User: The target is a DUF1934 domain-containing protein from Thermoanaerobacteraceae.

Target sequence: MKKALITVKGTQRNAQNETDTIELITEGEFLKKGEYYYIKYEESELSGLDKTTTTLKVGEDSVVLMRFGDNQSKMIFEKDIRHESSYMTPYGNIMLGVKSDEINVCFTENGGELKLKYAVDLDEKVVSDNELYLTVREVN

Starting minibinder: MVTITIRAPDSERVYEAPRDEKLDVDIEKVVEAWREYFRIEVTLEDDGEVETWVVDINGFLVKR

Computed backbone of the complex, before any changes:
Amino acid sequence: MKKALITVKGTQRNAQNETDTIELITEGEFLKKGEYYYIKYEESELSGLDKTTTTLKVGEDSVVLMRFGDNQSKMIFEKDIRHESSYMTPYGNIMLGVKSDEINVCFTENGGELKLKYAVDLDEKVVSDNELYLTVREVN
Amino acid sequence: MVTITIRAPDSERVYEAPRDEKLDVDIEKVVEAWREYFRIEVTLEDDGEVETWVVDINGFLVKR
């Protein structure tokens, strides 16, 4: 994988149409392998995810987000298709769902950008509209 | 008894529920708070056991 400067910008919109944004700028890695781009970076307390590594597998029509370390999870972003993950609690499972409205991928072997727009729900009750904007710039 | 604490930057809501209540009751309180605020922190405390959940950069509620 090539070393890169990675900017991750997460934006949330609540039911009152108010927005909030978190931005993480970090060094990471990227690579094109076959038809997929792989982007790997360390999360931080600023992103809400300490001691966690995030890997994105970026295809033409879908993105798979995987987390390893203190936070382990997987989420699939696919246009107009709801994907879900369950979390165990003492009171049963909570189902986190994501339904993506927009997946825009603009990468070369030298980097580029990714934009995801999606709705987040808990047990199919929509809580927010979200955007992930990610840039990758190869470093020397 | 389970204590459910939902924290946002400038507010805190505390709920108590019997351990035998259905999960969908607890989820509705979380959904209501999340729709009103950002970056909520949800703490579940039961008999000294504590679990904390936060909203991450992607808008996911994740266990800390």
């Amino acid at each position: 994988m090539k070393k890169a400067l990675i900017t991750v910008k997460g934006t949330q919109r609540n039911a009152q149409n108010e927005t909030d944004t978190i931005e993480l700028i970090t060094e990471g890695e990227f690579l094109k392998k076959g038809e997929y781009y792989y982007i790997k970076y360390e999360e931080s307390e600023l992103s809400g995810l300490d001691k966690t590594t995030t890997t994105l597998k970026v295809g033409e029509d879908s993105v798979v987000l995987m987390r390893f370390g203190d936070n382990q999870s997987k989420m699939i972003f696919e246009k107009d298709i709801r994907h879900e993950s369950s979390y165990m609690t003492p009171y049963g499972n909570i189902m986190l769902g994501v339904k993506s409205d927009e997946i825009n991928v603009c990468f070369t072997e030298n980097g580029g950008e990714l934009k995801l727009k999606y709705a987040v729900d808990l047990d199919e009750k929509v809580v927010s509209d979200n955007e992930l904007y990610l840039t990758v710039r190869e470093v020397n | 008894m389970v204590t459910i604490t939902i924290r946002a930057p400038d507010s805190e809501r505390v709920y108590e529920a019997p351990r035998d209540e259905k999960l969908d009751v607890d989820i509705e309180k979380v959904v209501e708070a999340w729709r009103e605020y950002f970056r909520i922190e949800v703490t579940l405390e039961d008999d000294g056991e504590v679990e904390t959940w936060v909203v991450d950069i992607n808008g996911f509620l994740v266990k800390r």

How does this design sit?

Advisor: The binder's helix lays I27, V31 and W34 across a largely hydrophobic patch including target I94, L122 and V127. Binder F38 covers the strands around target Q12 and D20, while the loop from binder D56 to N58 reaches target S47, L49 and R67. All structures and binding outcomes here are model predictions, not measurements.

User: What does D26→F + F60→I do?

Advisor: In the helix, D26 grazes target Y91; in the last strand, F60 contacts target M75, F77, L96 and V98. The modelled interface improves greatly, making this variant the parent for further changes. F26 meets target I94, and I60 keeps target M75 and L96. Added hydrophobic burial may help, but neither change is tested alone.

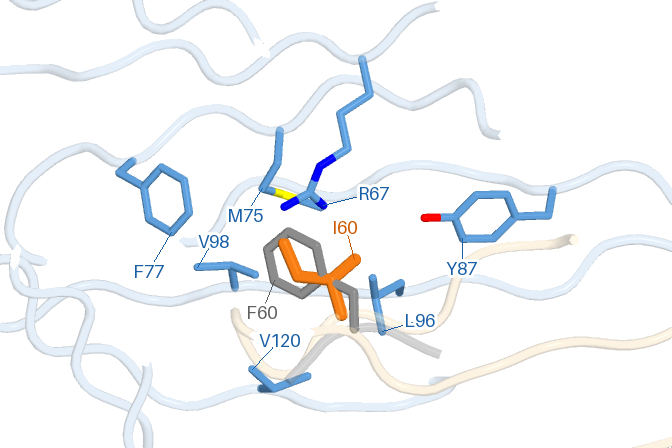
F60→I near target M75, F77 and L96, with the old side chain gray, the new one orange and target residues blue. These views use one predicted model apiece and draw its polar contacts as dashes; the text counts only contacts that most of the models share.

User: And Y37→S?

Advisor: Loop residue Y37 only brushes target Q12. The variant ties in silico, so the parent stays. Serine just reaches target N14, suggesting that neither side chain contributes much.

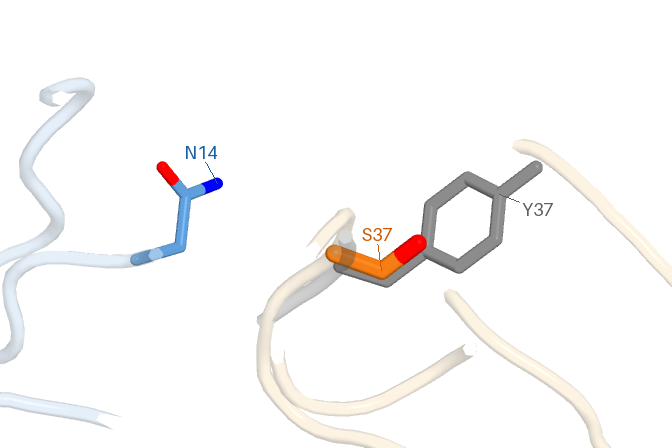
Y37→S beside target N14.

User: What about D56→W?

Advisor: D56, in a loop, touches target L49 and forms a salt bridge with target R67. The modelled interface deteriorates sharply. Tryptophan rests against target G48, and both the salt bridge and binder N58's hydrogen bond to target R67 disappear. Its uncharged bulk probably disrupts this polar cluster.

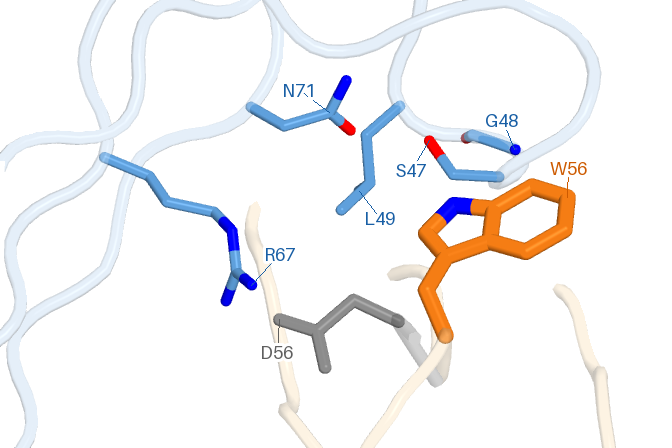
D56→W near target G48, L49 and R67.

User: How does L61→R fare?

Advisor: In the last strand, L61 hydrogen-bonds through its backbone to target Y87. The variant outperforms the parent in silico and replaces it. Arginine lies along target L49 and bonds to the target G48 backbone, plausibly anchoring that loop. The pose also shifts: binder I57 gains target T11 and Q12, while binder R39 loses its salt bridge to target D20.

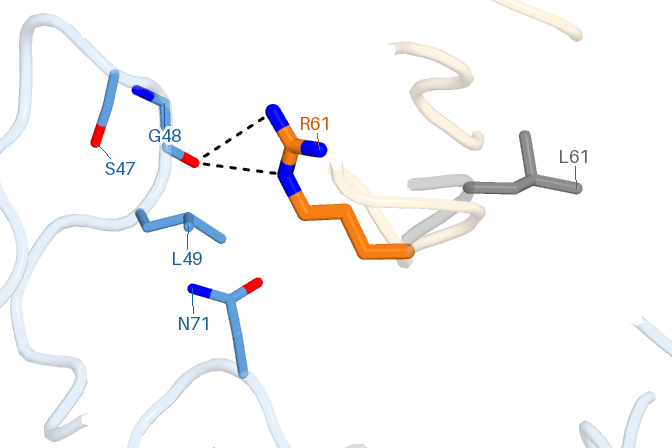
L61→R near target G48 and L49, with the old binder laid onto the new pose.

User: What happens with R35→W?

Advisor: From the helix, R35 contacts target A15 and V127 and hydrogen-bonds to the backbones of target A15 and V126. This variant underperforms badly in silico, with no reliable placement on the target. A rigid ring probably cannot reproduce arginine's flexible, polar reach.

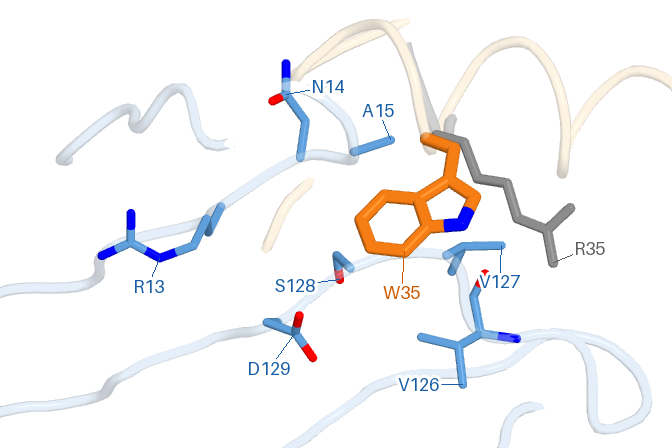
R35→W near target A15, V126 and V127.

User: And I27→Q?

Advisor: Helix residue I27 sits against target L122 and D123. The modelled interface deteriorates. Glutamine only skims those residues and target M95, suggesting that an amide fills this spot less well than a branched hydrocarbon.

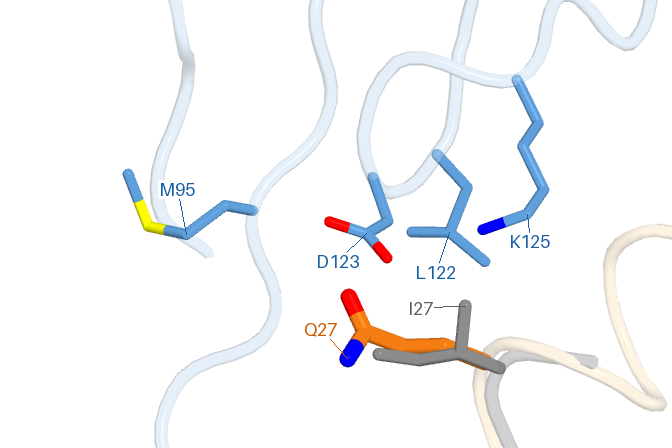
I27→Q near target M95, L122 and D123.

User: What about I57→V?

Advisor: Loop residue I57 covers target G10, T11 and Q12, its backbone bonding to the last. Valine underperforms in silico. It retains only target Q12, so isoleucine's extra carbon seems to provide useful reach.

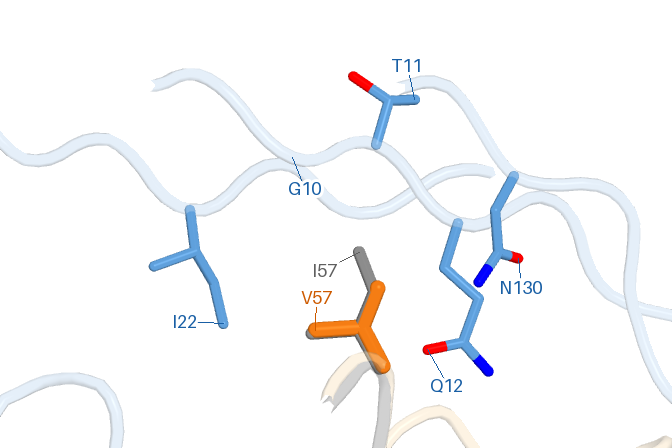
I57→V near target G10, T11 and Q12.

User: And I57→Q + I60→S?

Advisor: I57 covers that same strand, while I60 now touches target L122. The modelled interface deteriorates severely, leaving no dependable pose. Making both hydrophobic residues polar probably costs packing, though their effects cannot be separated.

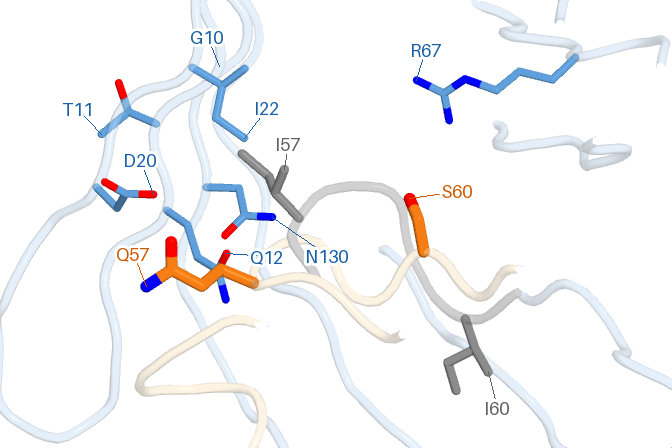
I57→Q + I60→S near target G10, Q12 and R67, with the variant laid onto the parent's pose.

User: What does I27→R + R35→Y do?

Advisor: I27 contacts target L122 and D123; R35 engages target A15, V126 and V127. In silico, the variant underperforms by a wide margin and has no convincing placement. Either charge beside a hydrophobic patch or the loss of R35's side-chain hydrogen bond could contribute.

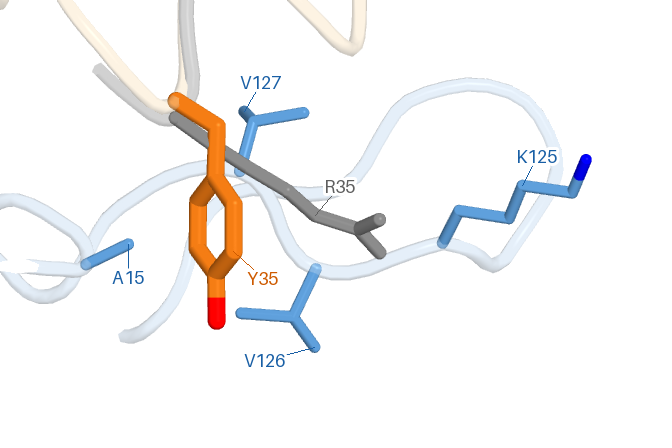
R35→Y near target A15, V126 and V127.

User: How about F38→R?

Advisor: From its loop, F38 spans target Q12, N14, E18, T19 and D20. The modelled interface deteriorates markedly. Arginine touches target D20 and bonds to the target T19 backbone, which apparently cannot replace the ring's broad coverage, despite the acidic neighbours.

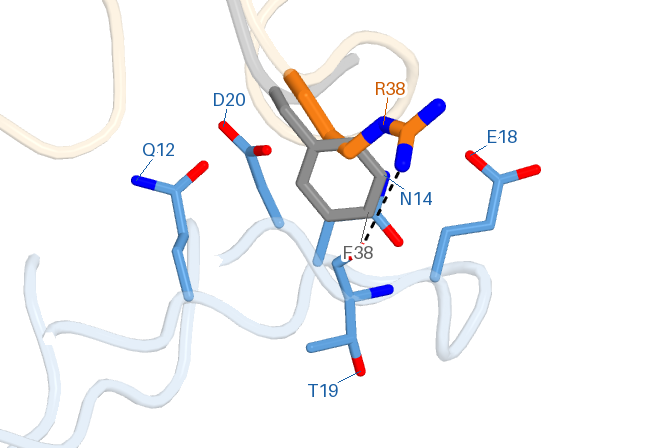
F38→R near target Q12, T19 and D20.

User: And L23→H?

Advisor: L23, early in the helix, touches target G92. The modelled interface holds level, and the parent stays. Histidine bonds to the target N93 backbone, perhaps an even trade for the lost packing.

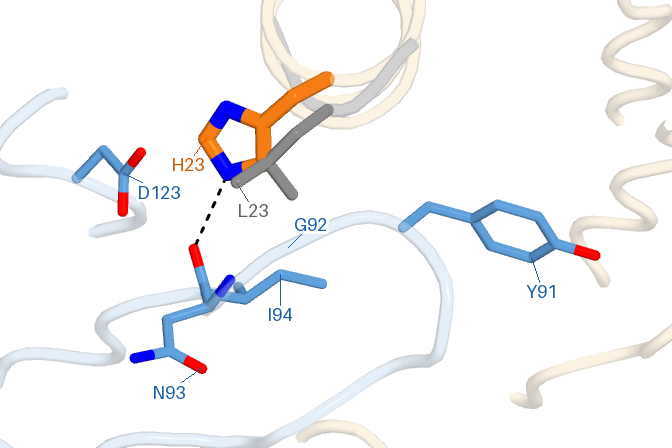
L23→H near target G92 and N93.

User: What about V30→F + L44→V?

Advisor: Helix residue V30 meets target L122, and strand residue L44 meets target Y91. The pair underperforms in silico. F30 adds target I94, V44 moves to target P90, and contacts around target Y91 reshuffle. These contacts do not clearly explain the decline.

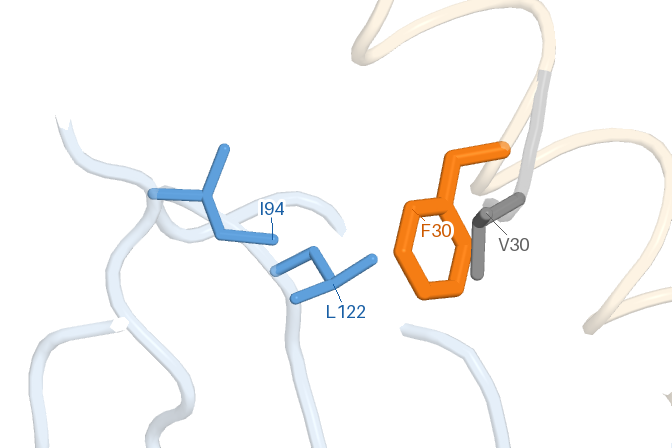
V30→F near target I94 and L122.

User: How does I27→V + E36→R fare?

Advisor: I27 adjoins target L122 and D123, while E36, further along the helix, bonds through its backbone to target N14. The computed result is about even, so neither change is kept. Those contacts persist and R36 adds target Q16, consistent with valine being a conservative substitute and the backbone bond not needing glutamate.

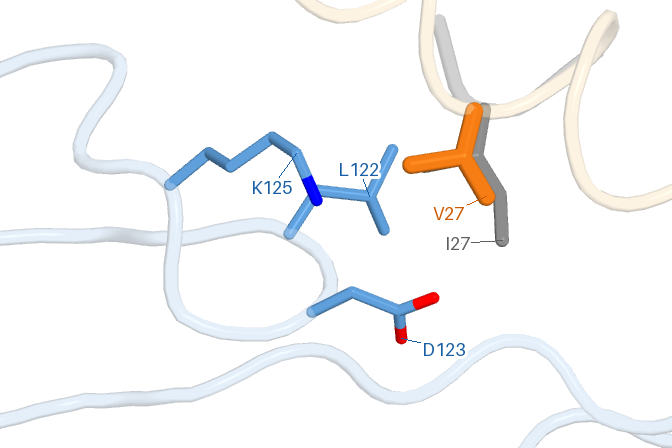
I27→V near target L122 and D123.

User: And K22→A?

Advisor: Helix residue K22 leans on target Y91. The modelled interface improves, and this variant becomes the parent. Alanine keeps that contact, while binder V2 and L23 join it and L44 withdraws. Binder I27 trades target L122 for I94. A smaller side chain may let the helix settle around the tyrosine.

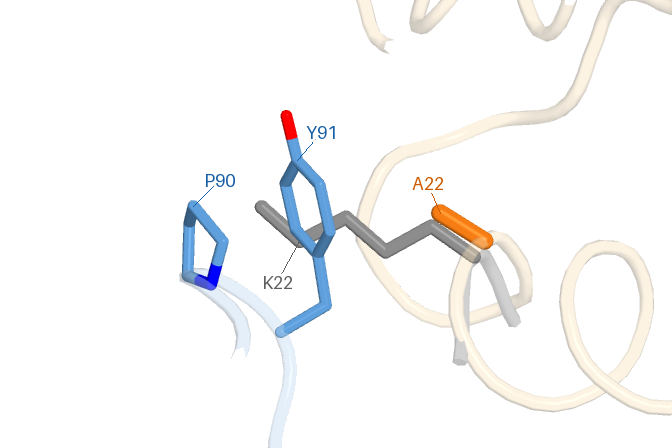
K22→A near target P90 and Y91.

User: What does V31→Y + R35→S do?

Advisor: In the helix, V31 contacts target L122, K125 and V127, and R35 holds target A15, V126 and V127. The variant underperforms in silico. Tyrosine bonds to the target V126 backbone but loses target L122; serine keeps only the backbone bond to target A15. The new bond probably fails to offset these losses.

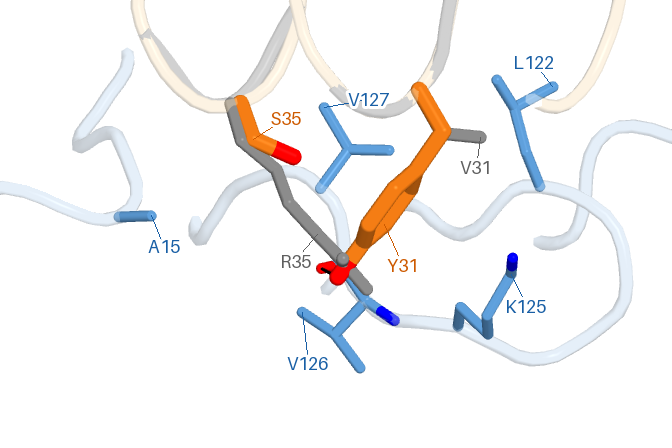
V31→Y + R35→S near target A15, L122 and V126.

User: And R35→T?

Advisor: R35 starts with those same partners. The modelled interface deteriorates. Threonine preserves the backbone bond to target A15 and touches target V127, but appears too short to bond to target V126.

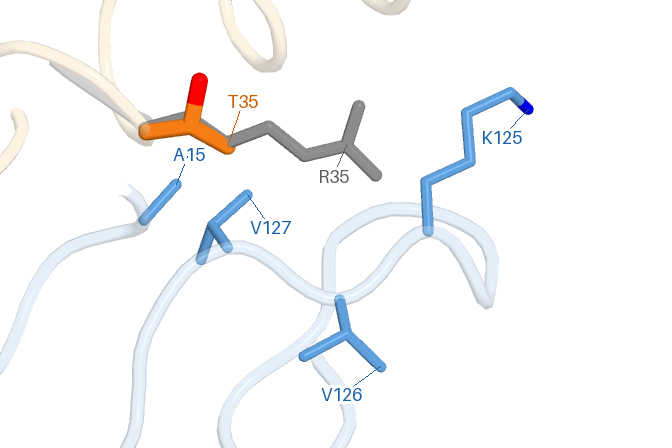
R35→T near target A15, V126 and V127.

User: What about I57→T?

Advisor: I57 lies over target G10, T11 and Q12. In silico, threonine underperforms. It adds a hydrogen bond to target Q12 but loses target T11, suggesting that hydrophobic coverage matters more here.

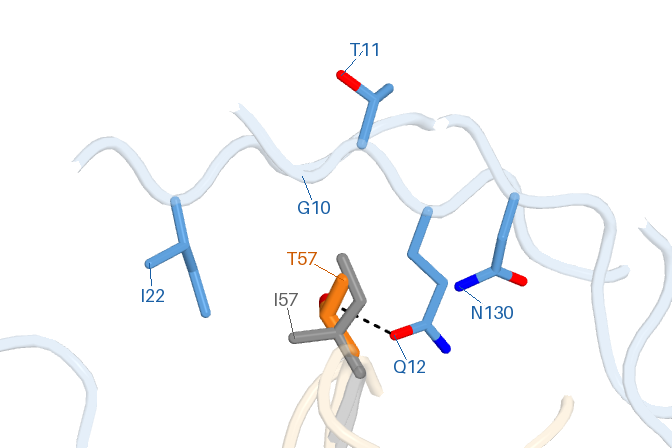
I57→T near target G10, T11 and Q12.

User: How does N58→V fare?

Advisor: Loop residue N58 touches target L49 and hydrogen-bonds to target R67 and the target S47 backbone. The modelled interface is rated much the same, so the parent stays. Valine keeps only target L49, implying that those bonds are dispensable or offset, perhaps by binder I57 gaining target I22.

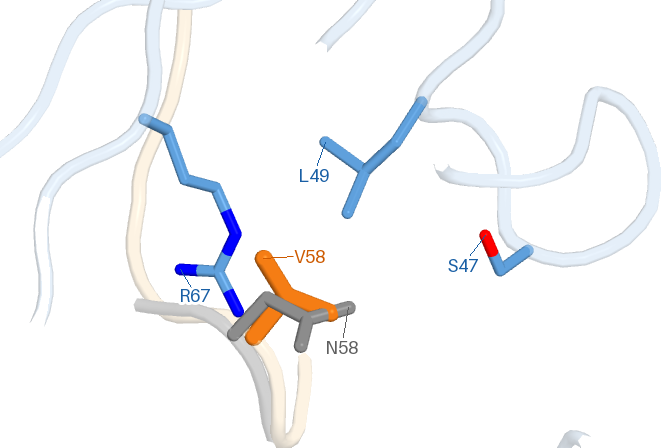
N58→V near target S47, L49 and R67.

User: Which design is best overall?

Advisor: The one carrying K22→A + D26→F + F60→I + L61→R, which far outperforms the start in silico and has a confidently predicted interface.

Its sequence: MVTITIRAPDSERVYEAPRDEALDVFIEKVVEAWREYFRIEVTLEDDGEVETWVVDINGIRVKR

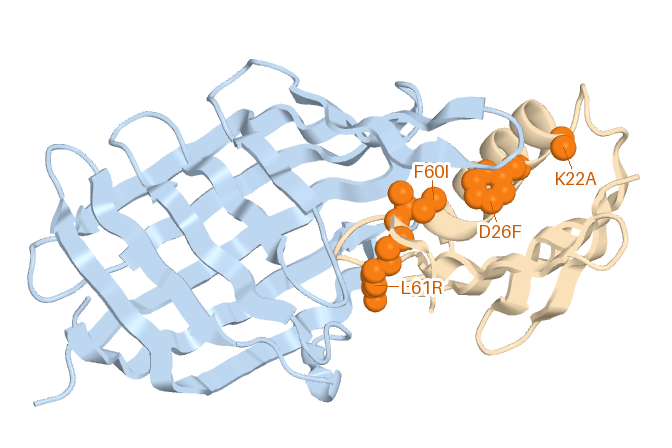
The final complex, with the target pale blue, the binder pale orange and side chains that differ from the start as orange spheres.

User: What does this target want from a binder?

Advisor: The predictions favor a hydrophobic helix face, binder F26, I27, V30, V31 and W34, against target I94, L96, L122 and V127. They favor arginine at binder position 35 to reach the target V126 backbone, phenylalanine at 38 to cover the strands near target Q12, and isoleucine at 57 over target G10 to Q12. Small alanine at binder position 22 suits target Y91, and arginine at 61 suits the target loops at G48 and N71.

Binder positions 23, 37 and 58 tolerate the replacements tried. The predictions argue against aromatic or short residues at 35, arginine at 38, polar residues at 27, smaller or polar ones at 57, and tryptophan at 56. An added hydrogen bond is no assurance of better predicted binding when it comes at the cost of packing.